A helical minibinder against a RiboL-PSP-HEPN domain protein

The starting design was a 91-residue helical minibinder, lying with its first two helices against a RiboL-PSP-HEPN domain-containing protein from Rhizobium loti. All the structures and outcomes we discuss came from computational modelling and evaluation of the interface, and none was measured.

Target sequence: MEQDISLFILAAAKFEFFLVNRDIRFAHVTNVRGIRAVTGVNWSVIAVDVENRFPFASFDFAGRGILIFKETVPQYLTVAWGGALKWDSDNVPIDSWDRLLARSYAQLRNNVAHGNKHQMPAPFTYQRTLEFLPAGHALMDFVATQVFDEADWNTPIFN

Starting binder: SSMEELIKRLKEDFAVLKERIDKKLEELKKTLSSEEFDSYFGRKYFFILSLSKAFSGTEAEKVIEEFAEFVFGRYDKFAKFLEEEEEKRKS

This is the structural model for those sequences.
């Protein structure tokens, strides 16, 4: 269980590195101590490339093992009225590749990162996160291999 | 253990990346483009920060720090090379 989370986090880091390493348009860039540092992935730009090759409206989400990202958004921890922690979710429909990547995938990655380092309300975060992990791997592999034709994105040789 | 497997994977990945970085730096010496140099290292910096953030305080932290030291050292060395080449052009 801990191994699955750690390996997912590594795969996500490699995936996001692969994207920004392939095309600087896929990156948000800023100046950090004189270096033009990549600070994040520009999902809106990536989503255009995904849409052009695999239109969202006709995509077989179930066949690719990523339907869960279209139908549900991972829950996230918020501060409730009165300061208590609670689980919440957006009611934003996932009707585009931009929303699927930027909201569903990005929230999964954030949830997994929090679960790796902090005491969370375990049954809700842990259980929901584990349900999304296989779909997260499938999504990363689909984008890297089918949209960008890179079979080796998750190996020691990034080319 | 799961942490042992992670560390093994990181070491394998870092060995490949170190080789690619050195090969790329030889290419960049031919073009002398500071913009390409900064962009290249900015992307490697992102990868290092992502891993450091995720694995800070774990047994993997040291392996990640050693890779960061390699990358930072190569950046500093190449930046000095570019400064020396600029001074030659002025004379």
């Amino acid at each position: 269980m801990e191994q699955d989370i750690s390996l997912f986090i590594l795969a996500a880091a490699k995936f996001e590195f692969f994207l920004v390493n392939r095309d600087i348009r896929f990156a948000h860039v800023t100046n950090v101590r004189g270096i033009r540092a990549v600070t994040g992935v520009n999902w809106s730009v990536i989503a255009v490339d995904v849409e052009n090759r695999f239109p969202f409206a006709s995509f077989d989400f179930a066949g690719r093992g990523i339907l869960i990202f279209k139908e549900t958004v991972p829950q996230y921890l918020t501060v409730a009225w009165g300061g208590a922690l609670k689980w919440d979710s957006d009611n934003v429909p996932i009707d585009s590749w931009d929303r699927l990547l930027a909201r569903s995938y990005a929230q999964l990655r954030n949830n997994v990162a929090h679960g790796n380092k902090h005491q969370m309300p375990a049954p809700f975060t842990y259980q929901r996160t584990l349900e999304f992990l296989p779909a997260g791997h499938a999504l990363m592999d689909f984008v890297a291999t089918q949209v960008f034709d890179e079979a080796d994105w998750n190996t020691p040789i990034f080319n | 253990s799961s942490m042992e497997e992670l560390i093994k994977r990181l070491k394998e990945d870092f060995a490949v990346l170190k080789e690619r970085i050195d090969k790329k730096l030889e290419e960049l010496k031919k073009t002398l483009s500071s913009e390409e140099f900064d962009s290249y290292f900015g992307r490697k910096y992102f990868f290092i920060l992502s891993l450091s953030k995720a694995f800070s305080g774990t047994e993997a932290e040291k392996v990640i720090e050693e890779f960061a030291e390699f990358v930072f050292g190569r950046y500093d060395k190449f930046a000095k090379f570019l400064e020396e080449e600029e001074e030659k052009r002025k004379s």

The binder's helix 2 ran across the target's helices and an adjoining strand, presenting Phe46, Phe47 and Phe55 along the way. Helix 1 stretched from the target's Gln3 to its tail at Ile157 and Phe158, while helix 3 reached the target's Ile35. This design was our first baseline, the running best on which each variant was built and against which it was compared.

1. We began with D13K+G42T+F47I. The binder's Asp13 had formed a salt bridge with target Lys14, its Gly42 a backbone hydrogen bond with target Val38, and its Phe47 had rested on target Ala13, Lys14 and Phe17. Predicted binding was greatly reduced, and we kept the baseline. No reliable pose emerged. Charge repulsion, crowding beside the strand and loss of an aromatic ring were all plausible causes, but could not be separated.

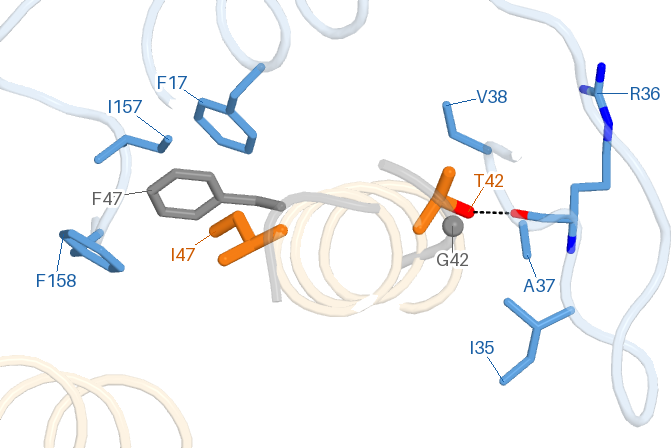
F47I and G42T, with old side chains in gray, new ones in orange and target residues, including Phe17, Val38 and Ile157, in blue. Each close-up shows one of several predicted models, with close polar atoms joined by dashes; the description keeps to bonds found in a majority of the models.

2. Y45W enlarged a helix 2 ring that lay against the target's Val32 and Ala37. Predicted binding was essentially unchanged, so tyrosine stayed. The tryptophan found no lasting contact, although binder Leu51 now met target Ala13. The original packing at position 45 apparently contributed little.

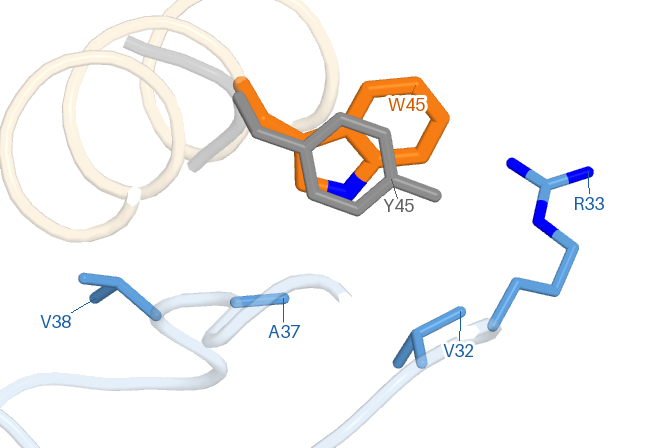
Y45W beside the target's Val32, Arg33, Ala37 and Val38.

3. Y75R replaced the helix 3 tyrosine that sat on the target's Ile35. The modelled interface improved, and this variant became the baseline. The arginine itself only grazed Ile35. Elsewhere, binder Arg20 and Tyr40 reached target Ile157 and Asn159, respectively, and binder Arg43 bonded to the backbone of target Asn21, while binder Tyr45 left target Ala37. The benefit may have come from a small resettling of the binder, since the local contact did not explain it.

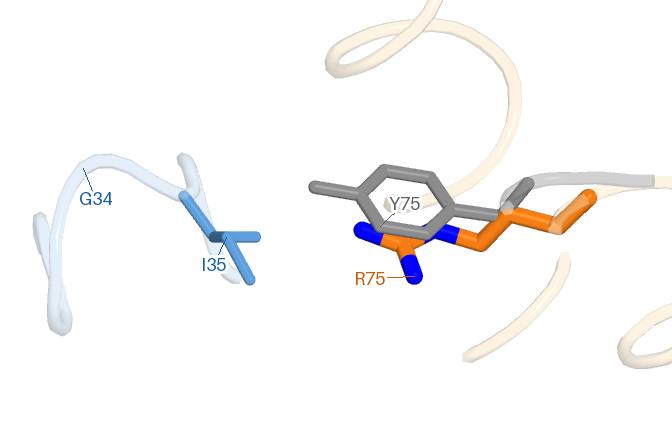
Y75R near the target's Gly34 and Ile35.

4. S39L changed a helix 2 serine that had no consistent contact with the target. The variant was predicted to bind much better, and we carried it forward. Leu39 packed against the target's Ile24 and Arg36, probably covering nonpolar surface that serine was too short to reach. Binder Arg43 left target Ile24 and moved its hydrogen bond to the backbone of target Val20. Binder Lys44 lost its bond to target Asn21, and binder Leu51 picked up target Ala13.

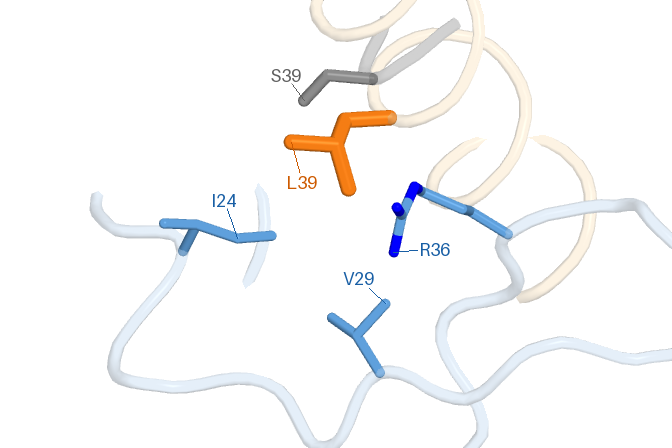
S39L with the target's Ile24, Val29 and Arg36.

5. F55K put a charged side chain near the end of helix 2, where phenylalanine had touched the target's Ser6, Ile9 and Asn116. The modelled interface deteriorated sharply, and the substitution was dropped. The binder could no longer be placed with any certainty. A flexible, charged lysine was presumably a poor replacement for a broad ring covering the target's isoleucine.

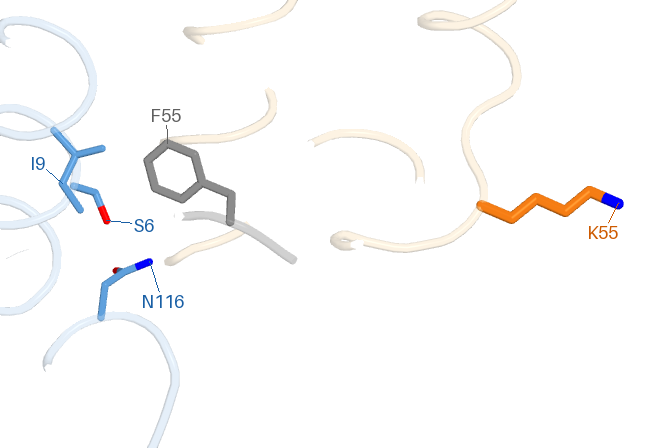
F55K, laid onto the earlier design's pose, with the target's Ser6, Ile9 and Asn116.

6. D38E lengthened by one carbon a helix 2 acid that leaned on the target's Arg36. It made no appreciable difference to predicted binding, and the baseline stood. Glutamate leaned on the same arginine, so the extra reach seemed to add little by itself.

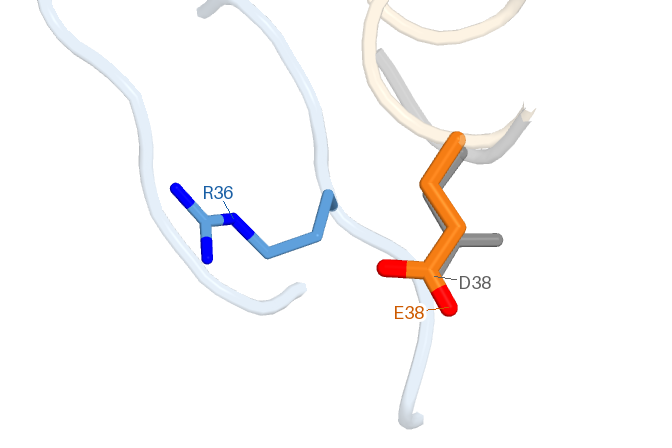
D38E next to the target's Arg36.

7. With F55I we returned to the binder's ring over target Ser6, Ile9 and Asn116, this time using a hydrophobic replacement. Predicted binding was strongly reduced, and we retained phenylalanine. Isoleucine made no stable contact, and binder Leu39, far along the helix, lost target Ile24. Together with the lysine result, this suggested that the site needed the reach and flat face of the ring as well as its nonpolar character.

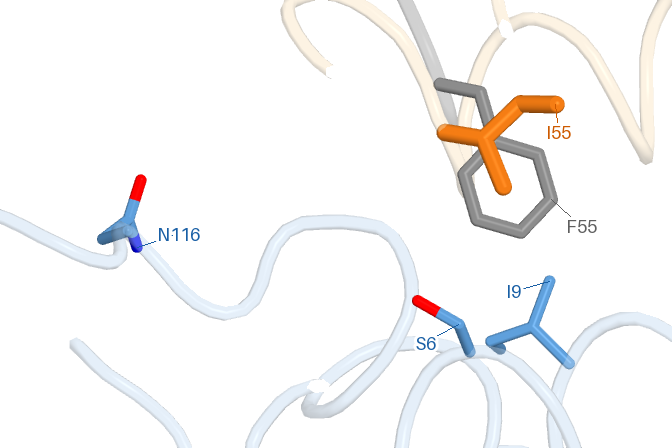
F55I with the target's Ser6, Ile9 and Asn116.

8. Next came S2M+F46I+A54S. The binder's Ser2 had touched target Gln3, and its Phe46 had nestled among target Glu16, Val20 and the stretch from Val38 to Val41. Its Ala54 had met target Ile9 and made a backbone hydrogen bond to target Asn116. This variant was predicted to bind much worse and was set aside. Met2 and Ser54 preserved the old contacts. Ile46 gained target Phe17 and a backbone bond with Val38, but lost Glu16, Thr39 and Val41, although binder Tyr45 picked up Thr39. The missing ring was the likeliest cause, though it was not tested alone.

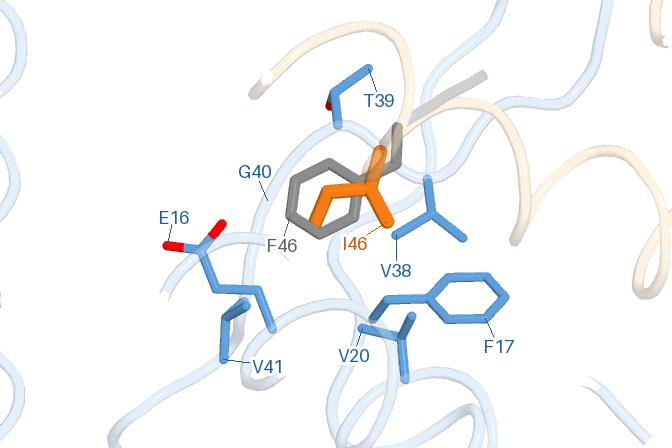
F46I among the target's Glu16, Phe17, Val20 and Val38 to Val41.

9. In E5Y+D13M+L51R, the binder's Glu5 had only brushed target Gln3, its Asp13 had paired with target Lys14 and touched Ile157, and its Leu51 had lain on target Ala13. Predicted binding was heavily reduced, leaving the baseline in place. The model offered no dependable arrangement of the two proteins. Removing the salt bridge or pushing arginine into a nonpolar contact could each have been costly, but we could not assign the blame.

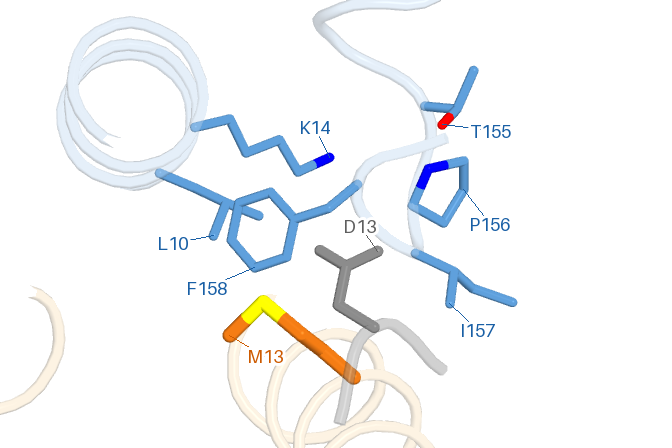
D13M near the target's Leu10, Lys14 and tail from Thr155 to Phe158.

10. A54L enlarged the helix 2 alanine that touched target Ile9 and bonded through its backbone to target Asn116. The modelled interface deteriorated badly, so alanine remained. Leucine reached the target's Ile9 and Ala113, but the backbone bond disappeared and binder Leu51 came off target Ala13. Its nonpolar bulk may have wedged this end of the helix away from the surface.

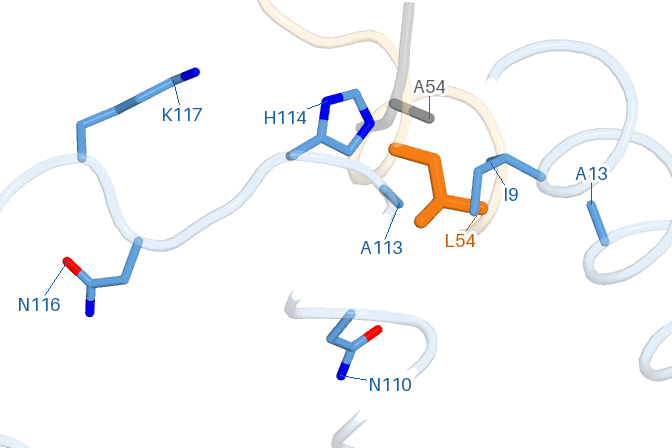
A54L with the target's Ile9, Ala113, Asn116 and Lys117.

11. D38E+G42A+K44Y altered the middle of helix 2. The binder's Asp38 had leaned on target Arg36, its Gly42 had shared a backbone bond with target Val38, and its Lys44 had touched target Phe17 and bonded to the backbone of Asn159. Predicted binding was improved, and all three substitutions entered the baseline. Glu38 now formed a salt bridge with target Arg36. Ala42 kept the backbone bond and added packing on target Arg36 and Ala37, while Tyr44 lay on target Phe17 without the bond to Asn159. Binder Arg20 also bonded to the backbone of target Phe158. Because D38E alone had been neutral, the gain probably involved the other substitutions, perhaps through a helix-favoring methyl group or ring-to-ring packing.

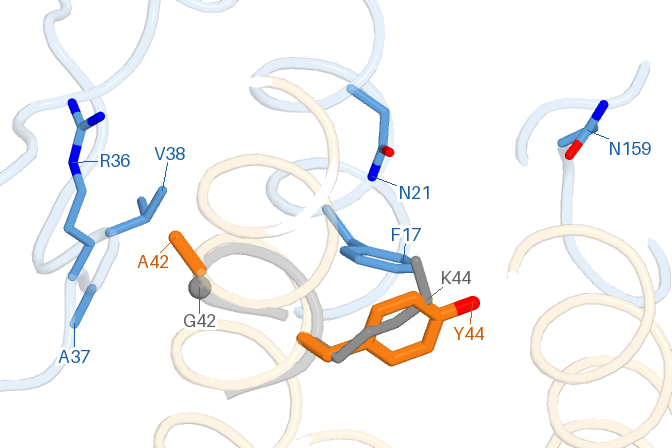
G42A and K44Y with the target's Phe17, Asn21, Arg36, Ala37, Val38 and Asn159.

12. F47Y added a hydroxyl to the binder's ring resting on target Ala13, Lys14, Phe17 and Ile157. The variant was predicted to bind about as well as the baseline, and was not adopted. Tyrosine held all those contacts except Ile157, while binder Asp13 and Val16 gained target Pro156. Keeping the ring seemed to preserve the essential packing.

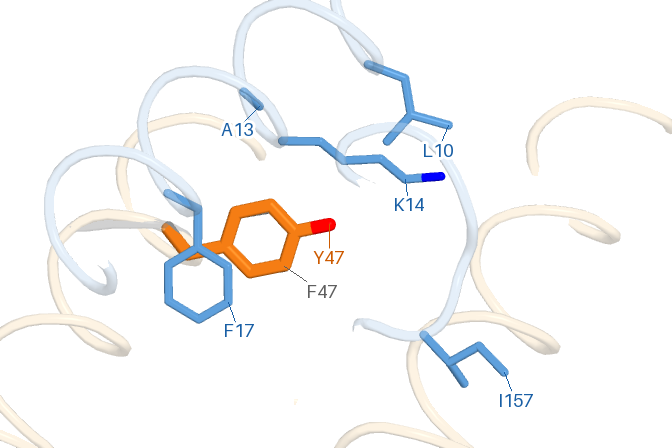
F47Y with the target's Leu10, Ala13, Lys14, Phe17 and Ile157.

13. S56P placed proline in the loop after helix 2, where serine had just skimmed the target's Lys117. Predicted binding stayed about level, and we kept serine. Proline made no persistent contact, as suited a peripheral position. The binder's Glu38 salt bridge and Ala42 backbone bond also vanished, while its Leu51 gained target Leu10, so small exchanges may have balanced out.

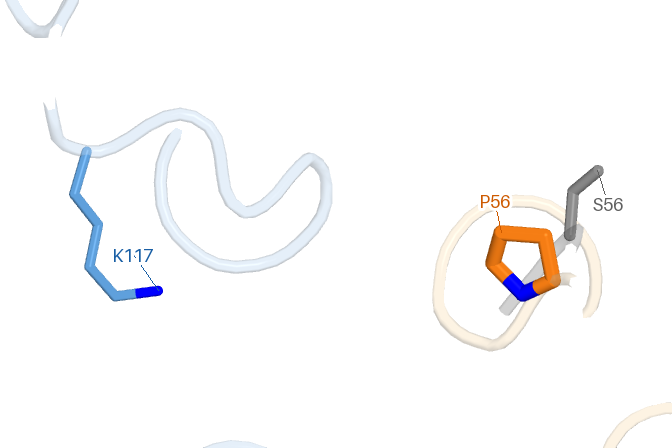
S56P near the target's Lys117.

14. A54D brought an acid to the binder position that touched target Ile9 and bonded to Asn116. The modelled interface neither improved nor deteriorated appreciably, and the baseline was retained. Aspartate kept both interactions and formed a salt bridge with target Arg109, to which binder Ser50 also bonded. Losses elsewhere, including the binder's Glu38 salt bridge, may have offset this. Unlike leucine, a compact polar group with a nearby partner could apparently be accommodated.

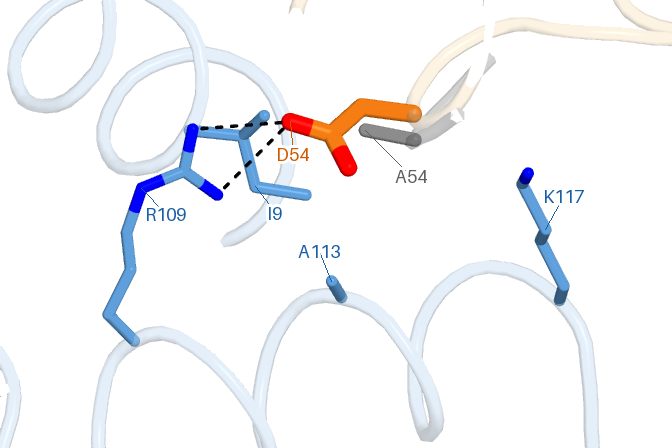
A54D with the target's Ile9, Arg109, Ala113 and Lys117.

15. S2T added a methyl group at the start of helix 1, where serine touched the target's Gln3. Predicted binding was effectively unchanged, and we did not take it forward. Threonine lost the contact, suggesting that this tip of the binder mattered little.

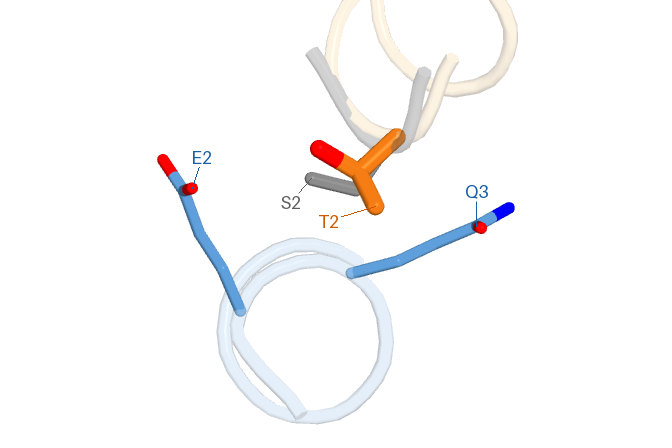
S2T near the target's Glu2 and Gln3.

16. R20L replaced the helix 1 arginine that bonded to the backbone of target Ile157 and Phe158 and lay against Asn159. Predicted binding hardly moved, so arginine stayed. Leucine packed on the target's Ile157 and Asn159 without those hydrogen bonds. Either its packing compensated, or the bonds to the target's tail had been worth little.

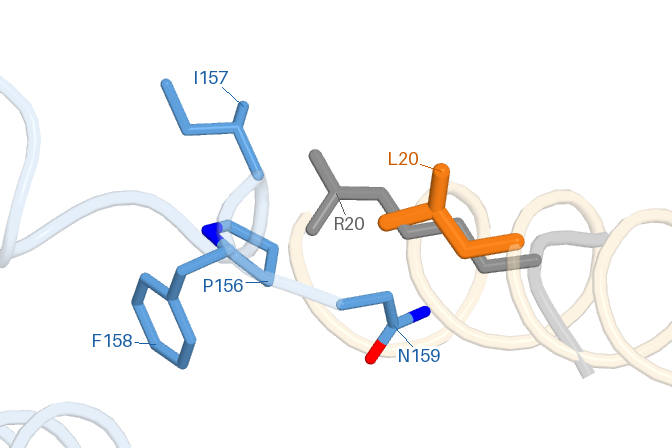
R20L beside the target's Pro156, Ile157, Phe158 and Asn159.

17. In E35Y+F46V+F47E, the binder's Glu35 had formed a salt bridge with target Arg36. Its Phe46 had filled the space between target Glu16, Val20 and the strand, and its Phe47 had covered target Ala13, Lys14, Phe17 and Ile157. The variant was predicted to bind far worse, and we discarded it. Tyr35 found no regular partner, Val46 retained only target Val38 and Thr39, and Glu47 only target Ala13 and Phe17. Stripping both rings from the center probably did much of the damage, though the lost salt bridge could have contributed.

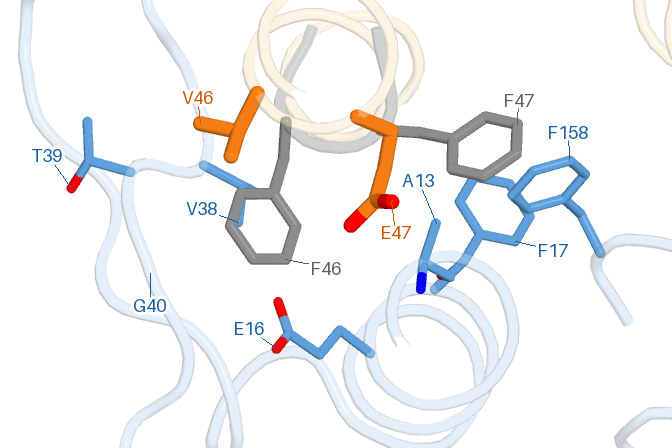
F46V and F47E with the target's Ala13, Glu16, Phe17 and Val38 to Gly40.

18. R20N put a short polar side chain in place of the binder's arginine, which bonded to the backbone of target Ile157 and Phe158 and touched Asn159. Predicted binding was much the same, and the baseline stood. Asparagine touched only the target's Asn159. Since it offered neither arginine's bonds nor leucine's packing on Ile157, this position seemed to contribute little.

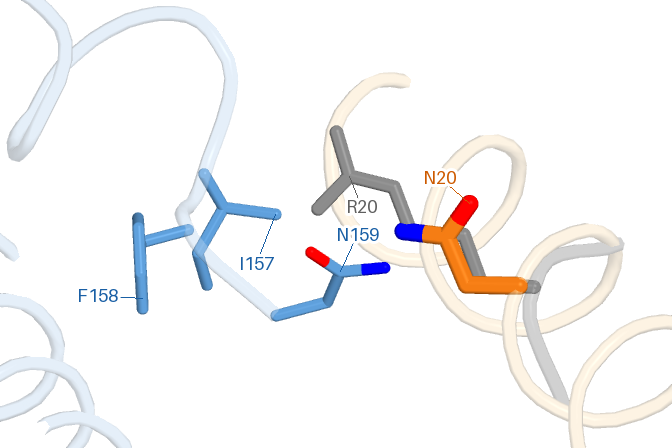
R20N beside the target's Ile157, Phe158 and Asn159.

The best design overall was variant 11, carrying D38E+S39L+G42A+K44Y+Y75R. It was predicted to bind far better than the starting design, with a well-defined modelled interface.

Final binder: SSMEELIKRLKEDFAVLKERIDKKLEELKKTLSSEEFELYFARYYFFILSLSKAFSGTEAEKVIEEFAEFVFGRRDKFAKFLEEEEEKRKS

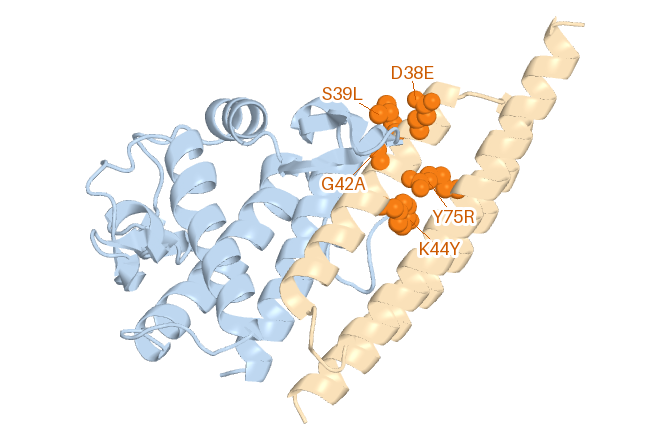
The whole final complex, with the target in pale blue, the binder in pale orange and the side chains that differ from the start as orange spheres.

So what did this target want? The predictions favored an interface carried by helix 2, with aromatic rings at binder positions 46, 47 and 55. Phe46 sat between the target's Val20 and its strand, phenylalanine or tyrosine at 47 covered target Ala13 and Phe17, and Phe55 covered target Ile9. The evidence was direct for position 55, whereas the rings at 46 and 47 were only removed alongside other substitutions. Leucine at binder position 39, against target Ile24 and Arg36, gave the largest predicted gain. Binder Glu38, Ala42 and Tyr44 were favored as a group, and Arg75 for reasons that seemed indirect.

The predictions argued against lysine or isoleucine at binder position 55 and against a bulky hydrophobic residue at 54, where alanine or aspartate fitted. Keeping binder Asp13 opposite target Lys14, and Leu51 on target Ala13, looked prudent, although neither was tested alone. Binder positions 2, 20, 45 and 56 tolerated the substitutions tried. Overall, the models favored preserving the central rings and extending close packing beside them, while individual polar contacts at the rim often came and went with little effect.